# Side-chain preferences of an antibody Fv against a winged helix-turn-helix regulator

An arginine projecting from a helix, within reach of both antibody chains, marks the site examined here. It belongs to the target, a bacterial winged helix-turn-helix transcriptional regulator.

Target sequence: MSSVPRPCVCTTVRRASRILARAFDACLESAGLNVTQLAVLRAIQRHPGEPLSRVAQDLCMDRTSLYRAVTPMQRDGWVRVSTGADARSRAAKLTSRGCHVLEAADPTWGRLQTDIVERFGRDKWALLIAELERLAACTELSTSA

Starting Fv: VH: QVQLQESGPGLVKPSETLSLTCTVSGFSSNVDDWHWVRQAPGKGLEWLGVIYAKGKADYNTPFTSRLTISVDTSKNQFSLKLSSVTAADTAVYYCARRKGTGLDHWGQGTLVTVSS VL: EIVLTQSPDFQSVTPKEKVTITCRASQSVDGFLHWYQQKPDQSPKLLIKHATELQSGIPSRFSGSGSGTDFTLTINSLEAEDAATYYCQQDYDDILTFGQGTKLEIK

Predicted complex (target, then binder):
Amino acid sequence: MSSVPRPCVCTTVRRASRILARAFDACLESAGLNVTQLAVLRAIQRHPGEPLSRVAQDLCMDRTSLYRAVTPMQRDGWVRVSTGADARSRAAKLTSRGCHVLEAADPTWGRLQTDIVERFGRDKWALLIAELERLAACTELSTSA
Amino acid sequence: QVQLQESGPGLVKPSETLSLTCTVSGFSSNVDDWHWVRQAPGKGLEWLGVIYAKGKADYNTPFTSRLTISVDTSKNQFSLKLSSVTAADTAVYYCARRKGTGLDHWGQGTLVTVSS
Amino acid sequence: EIVLTQSPDFQSVTPKEKVTITCRASQSVDGFLHWYQQKPDQSPKLLIKHATELQSGIPSRFSGSGSGTDFTLTINSLEAEDAATYYCQQDYDDILTFGQGTKLEIK
């Protein structure tokens, strides 16, 4: 009974993630994108011309979810997808429109981000981010030393 | 729904500056971009330029030296100034919105005549 | 600059006939080709976005096809209200361009 720690780690993090995503999606609605699309655009900007598999890896997204996010942005002319160096891979880069979309969305995102961090406490926020990275690392199998 | 309305003088003298304003009302997004298109009497559509939400603009090549597009976000307006006008600049001027791709909303257009 | 060439420039058409208008781009625009209808003394209206996407409120007799450099607008059963000038337009490039237009008249 008392040997299993509660609450569930996965459920707790997922609930927090969903609540935050709803708030950011609502604030980004006027910009015509959601927080996942914003994250994908930023990742493509960090990895211009690199395979979409690298973007998926960077964001810890499965390929199906990544393509679902990219397809409407490609259709809106924000992202250009081409054949990568490997003929079987797809590479992505931002168009000029994609860059302008990021620039326009960034202040809206930044206001909510700043408000949350200030209400949470800047030092506590920094600790939380470090602890979340540490918690994720706990899922990795270690090599016996 | 987004609505766009052009305003400005309908008559401009040669060599002066044509100045128009487009007022945007209704739902719009801060990543939409805003275009000017003109149509000379009996002629086709001619794209003039675009302004993006952050105030950067791109202009059609023939107009780079005499066209300025600007935005006033506090008034939900964007404007066009075309200097050194001639009779060739007589046209109906439209403002239009692009959401991602395609010009999906247009103003009613305003005729500007360049004449002495 | 990406040049768009429409064909024909003008067509006189009998009601209920099928009408086909073509647009050829001087280089690939992928799917970033849009079709507009302009009736006399009116603003242009977006009919088809991204080559094939029929816009809300546009009758289903309108359809678009093509990709790359060759695009087609089709009106399957022409009605009298379809008398207008039709334009293709690309925004693949940062500089937008329009085709020269195709004027449809009713016989």

All structures and binding effects described here are computed, not measured. Numbering is sequential along each chain. Binder residues carry the prefix VH or VL, and unprefixed residues belong to the target. The starting Fv is the first running best.

## 1. VH K54Y

This swap puts a tyrosine in CDR-H2, replacing a lysine that lies against Glu103 and Ala104. The K54Y variant is predicted to lose much of its affinity. No reliable pose emerges, but a rigid ring may fit poorly where the flexible lysine meets the helix.

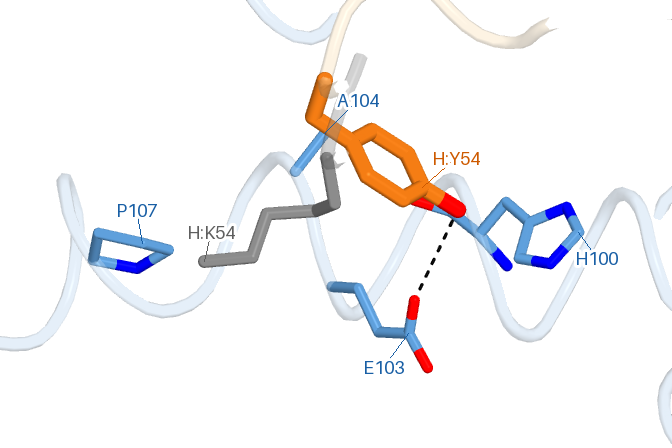
VH K54Y, with the old side chain in gray, the new one in orange and target His100, Glu103, Ala104 and Pro107 in blue. Each close-up shows one of several predicted models, with close polar atoms joined by dashes; the text counts only contacts that most of the models share.

## 2. VH Y52A and VL F32D

Two aromatic residues change together: VH Tyr52, which rests on His100, and VL Phe32, which covers Gly77. Introduced into the binder, the pair gives a computed affinity that is severely compromised. The complex cannot be modelled with confidence. Loss of aromatic packing is a plausible cause, although neither swap can be singled out.

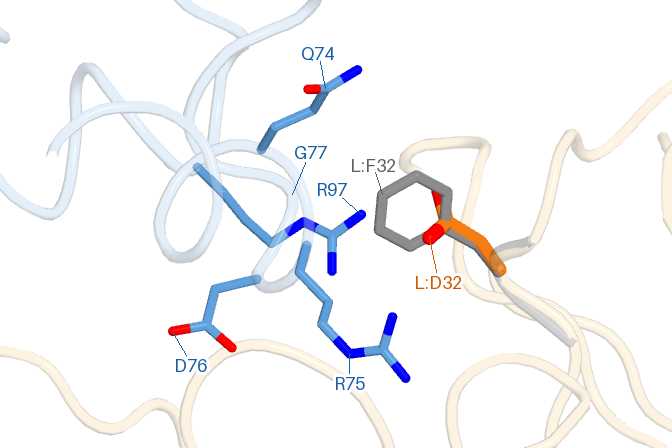
VL F32D, laid onto the earlier design's pose, near Arg75, Asp76, Gly77 and Arg97.

## 3. VL D91W

Tryptophan replaces VL Asp91 of CDR-L3, which holds the central arginine, Arg97, through a salt bridge and a backbone hydrogen bond. With D91W in place, the binder is predicted to underperform the running best by a wide margin. Its placement is uncertain, but the indole removes a complementary charge and may crowd the arginine.

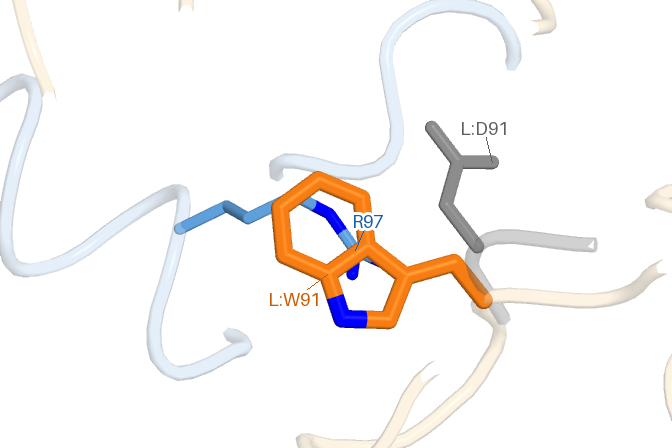
VL D91W beside Arg97.

## 4. VH S28N and VL D91P

The same aspartate facing Arg97 becomes proline, while VH Ser28, which only grazes Ser30, becomes asparagine. With these swaps, the modelled complex seems far more loosely bound. No dependable contacts can be assigned. Proline could distort CDR-L3, though a contribution from S28N cannot be excluded.

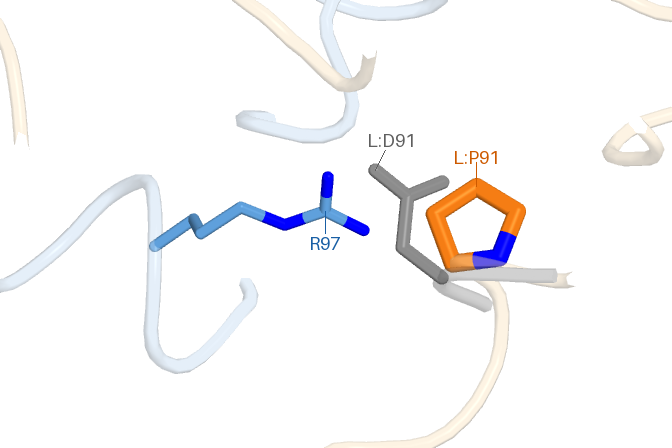
VL D91P, laid onto the earlier design's pose, beside Arg97.

## 5. VL E53Q

VL Glu53 in CDR-L2 forms a salt bridge with Arg75, and glutamine keeps its shape while removing its charge. The predicted consequence is that binding worsens sharply. Although the model settles on no clear pose, so conservative a swap suggests that the charge itself matters.

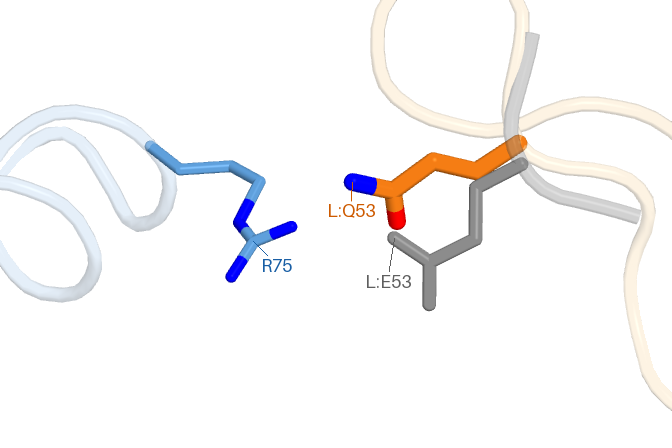
VL E53Q beside Arg75.

## 6. VH N30P and VH T101A

Proline replaces VH Asn30 in CDR-H1, which hydrogen-bonds to Thr108 and, backbone to backbone, to Ser30. Alanine replaces VH Thr101 in CDR-H3, which leans on Asp76. In this variant, the computed interaction with the target is strengthened, and both swaps are carried forward.

VH Pro30 sits against Ser30 and Ala31, while VH Ala101 only brushes Arg75 and Arg97. VH Val31 trades Ala31 for Trp78, and VH Tyr52 gains contact with Arg97. The hydrogen bond from VH Ser29 to Ser30 disappears, as does the salt bridge from VL Asp91 to Arg97. Better packing may outweigh these polar losses, but the two swaps are not tested apart.

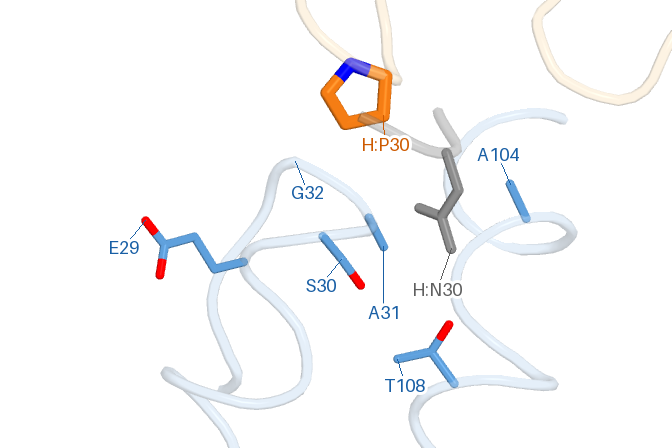
VH N30P near Ser30, Ala31, Gly32 and Thr108.

## 7. VL D94E

This swap adds one methylene to VL Asp94, which makes only marginal contact with Ser96 in the new running best. The D94E variant is predicted to lose affinity. Glutamate touches Ser96 just as lightly, so the contacts do not explain the loss.

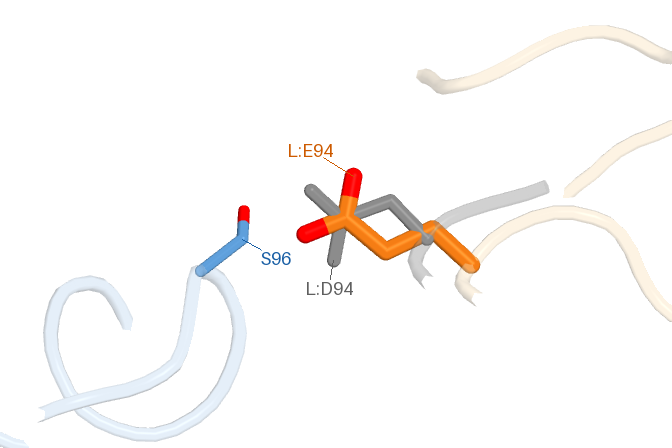
VL D94E beside Ser96.

## 8. VL Y92Q

Glutamine replaces VL Tyr92, which lies along Arg80 and makes a backbone hydrogen bond to it. Introduced into the binder, Y92Q gives a predicted affinity that is compromised. Glutamine still touches Arg80, but the hydrogen bond is gone, as are the contacts of VH Lys54 with Glu103 and VL Phe32 with Arg75. The ring may help to position CDR-L3 against the target's strand.

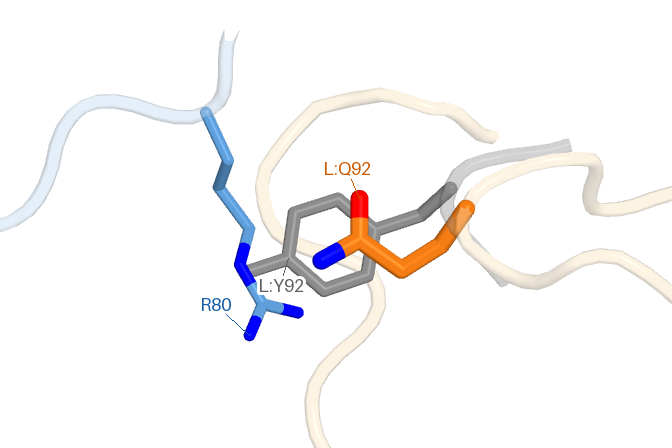
VL Y92Q beside Arg80.

## 9. VH G100L

VH Gly100, whose backbone hydrogen-bonds to Arg97, acquires a branched side chain. With G100L in place, the binder is expected to fall far short of the running best. No trustworthy pose is found. CDR-H3 probably needs the small size or backbone freedom of glycine to approach the arginine.

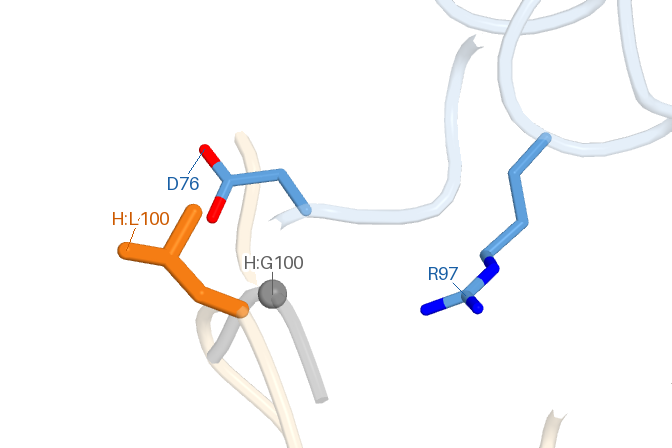
VH G100L, laid onto the earlier design's pose, near Asp76 and Arg97.

## 10. VH A101D

Aspartate replaces VH Ala101, which lies at the fringe of Arg75 and Arg97. With A101D, the modelled complex seems much more loosely bound. Its geometry is unresolved. Despite the two arginines, a carboxylate here may be costly to desolvate or be repelled by Asp76, which the earlier threonine touches.

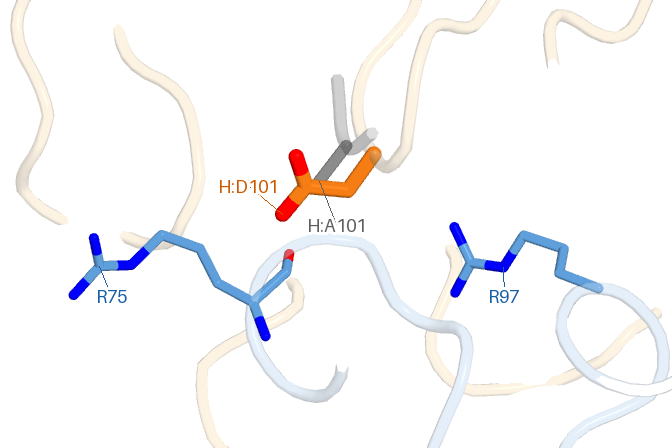
VH A101D near Arg75 and Arg97.

## 11. VH P30F and VH K54F

Phenylalanines replace VH Pro30, which contacts Ser30 and Ala31, and VH Lys54, which contacts Glu103 and Ala104. The computed consequence is that binding worsens greatly. No credible arrangement is obtained. The result echoes the tyrosine at VH position 54, although either ring could be responsible.

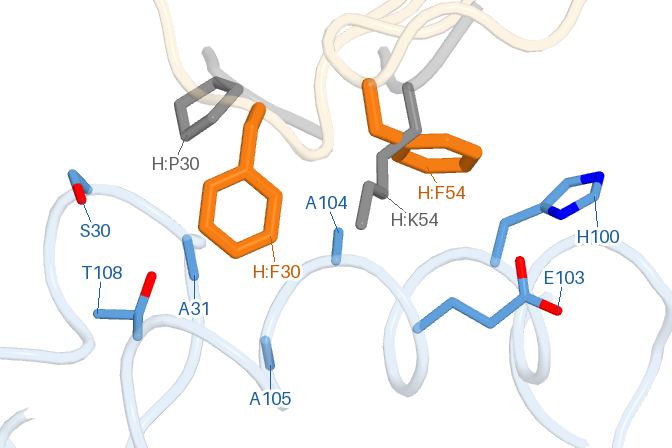
VH P30F and VH K54F near Ser30, Ala31, His100, Glu103 and Ala104.

## 12. VH P30N and VL Y92D

VH Pro30, against Ser30 and Ala31, reverts to asparagine, while VL Tyr92, against Arg80, becomes aspartate. In this variant, the predicted interaction is greatly weakened. The pose is too uncertain to read and the two effects are inseparable, but offering Arg80 an acid does not appear to make up for the lost rings.

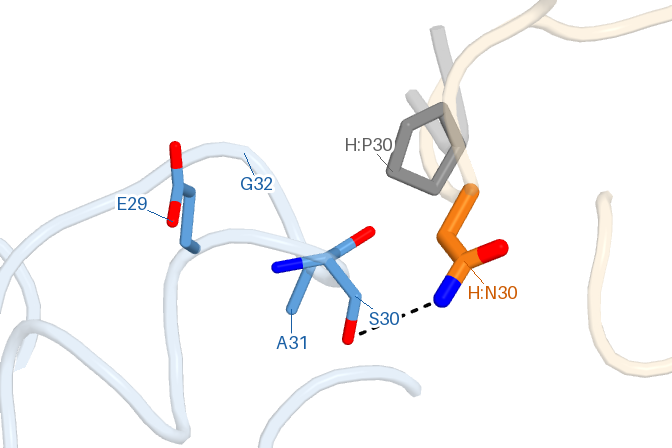
VH P30N near Glu29, Ser30, Ala31 and Gly32.

## 13. VL E53T

The glutamate paired with Arg75 becomes a short, neutral threonine. The E53T variant loses affinity in the prediction. VL Thr53 makes no lasting contact with the target, while VH Pro30 gains Gly32 and VH Lys54 parts from Glu103. As with glutamine, the missing salt bridge is the likely cause.

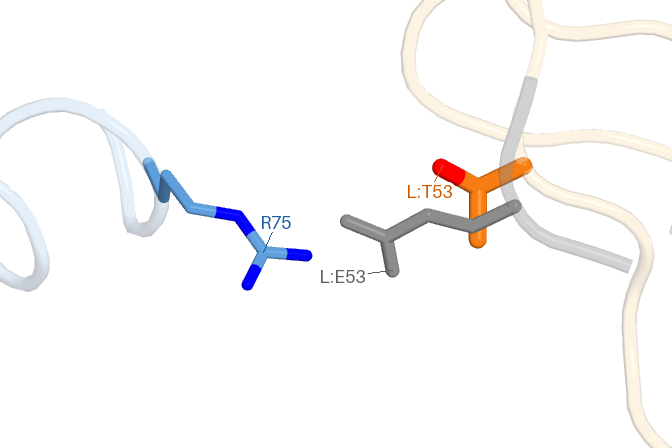
VL E53T with Arg75.

## 14. VH Y52H and VL F32L

Histidine replaces VH Tyr52, which spans Arg97 and His100, and leucine replaces VL Phe32, which spans Arg75 and Gly77. Together, the swaps give a modelled affinity that is compromised. Each smaller residue keeps one partner, His100 for VH His52 and Arg75 for VL Leu32. A new hydrogen bond from VL His50 to Arg75 apparently fails to offset the reduced packing, and the share of each swap is unknown.

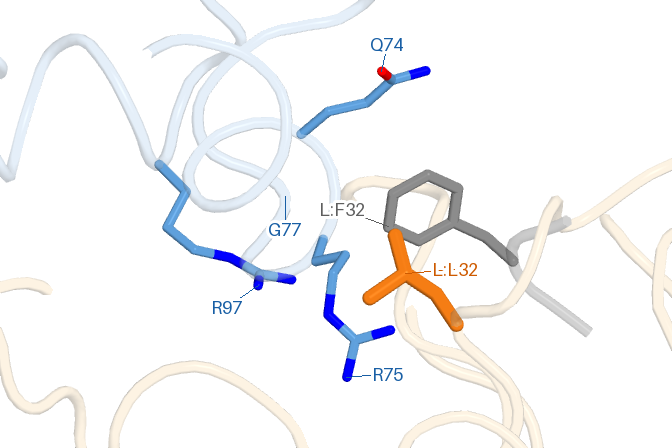
VL F32L near Gln74, Arg75, Gly77 and Arg97.

## 15. VH P30Q

The proline resting on Ser30 and Ala31 now changes alone, to glutamine. With P30Q in place, the binder is predicted to underperform the running best. VH Gln30 touches Ala31 and recovers the starting asparagine's hydrogen bonds to Ser30 and Thr108. This suggests that proline's compact fit or rigidity is worth more here than those bonds.

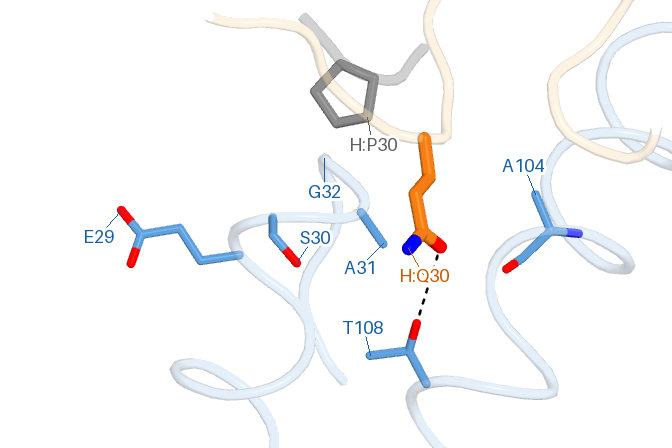
VH P30Q near Ser30, Ala31, Ala104 and Thr108.

## 16. VH K54S

Serine replaces the lysine lying against Glu103 and Ala104. With K54S, the modelled complex seems more tightly bound, and the swap is kept. VH Ser54 nestles against His100 and hydrogen-bonds to it, while VH Lys56 adds packing with Glu103 and VH Pro30 reaches Gly32. A small polar residue may let CDR-H2 settle onto the helix, which would also fit the poor showing of both variants with a ring here.

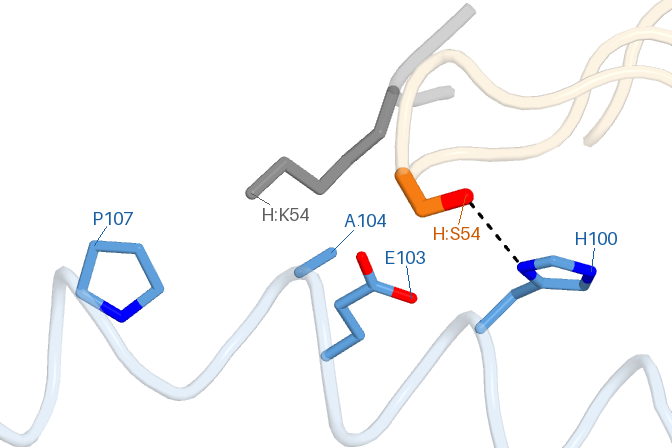
VH K54S near His100, Glu103, Ala104 and Pro107.

## The resulting design and what the target favors

The best design overall is variant 16, which carries VH N30P, VH K54S and VH T101A. It is predicted to bind far better than the start, and its interface is modelled with moderate confidence.

Final Fv: VH: QVQLQESGPGLVKPSETLSLTCTVSGFSSPVDDWHWVRQAPGKGLEWLGVIYASGKADYNTPFTSRLTISVDTSKNQFSLKLSSVTAADTAVYYCARRKGAGLDHWGQGTLVTVSS VL: EIVLTQSPDFQSVTPKEKVTITCRASQSVDGFLHWYQQKPDQSPKLLIKHATELQSGIPSRFSGSGSGTDFTLTINSLEAEDAATYYCQQDYDDILTFGQGTKLEIK

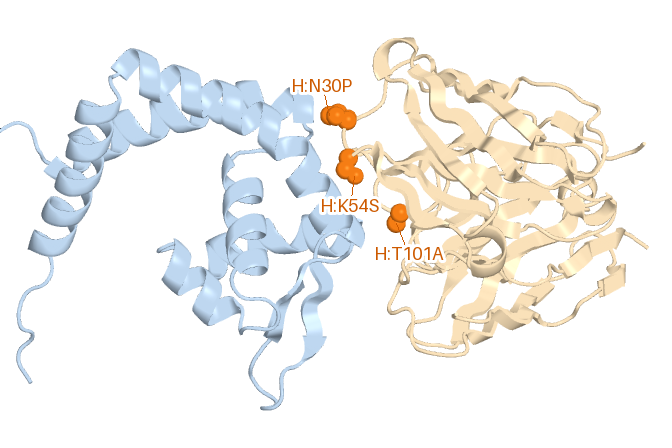
The final complex, with the target in pale blue, the binder in pale orange and the side chains that differ from the start as orange spheres.

Along the helix bearing Arg97, His100 and Glu103, the predictions favor a close approach: glycine at VH 100, a small uncharged residue at VH 101, tyrosine at VH 52 and a small hydrogen-bonding residue at VH 54. VH Lys56 supplies a salt bridge to Glu103, although it is never varied. Against Ser30, Ala31 and Gly32, they favor proline at VH 30, with neighboring VH Val31 reaching Trp78 and Val101.

On the light chain, they favor glutamate at VL 53 to pair with Arg75, tyrosine at VL 92 against Arg80, and phenylalanine at VL 32 over Arg75 and Gly77. The evidence for VL 32 and VH 52 comes only from paired swaps. Aspartate is best retained at VL 91 and VL 94, though neither is a prominent contact in the final model.

The predictions disfavor bulk at VH 54, VH 100 and VL 91, a neutral residue at VL 53, and the loss of aromatic surface at the interface. They also give no support to adding acids simply because arginines are near, since every variant that introduces an aspartate is computed to bind far more weakly.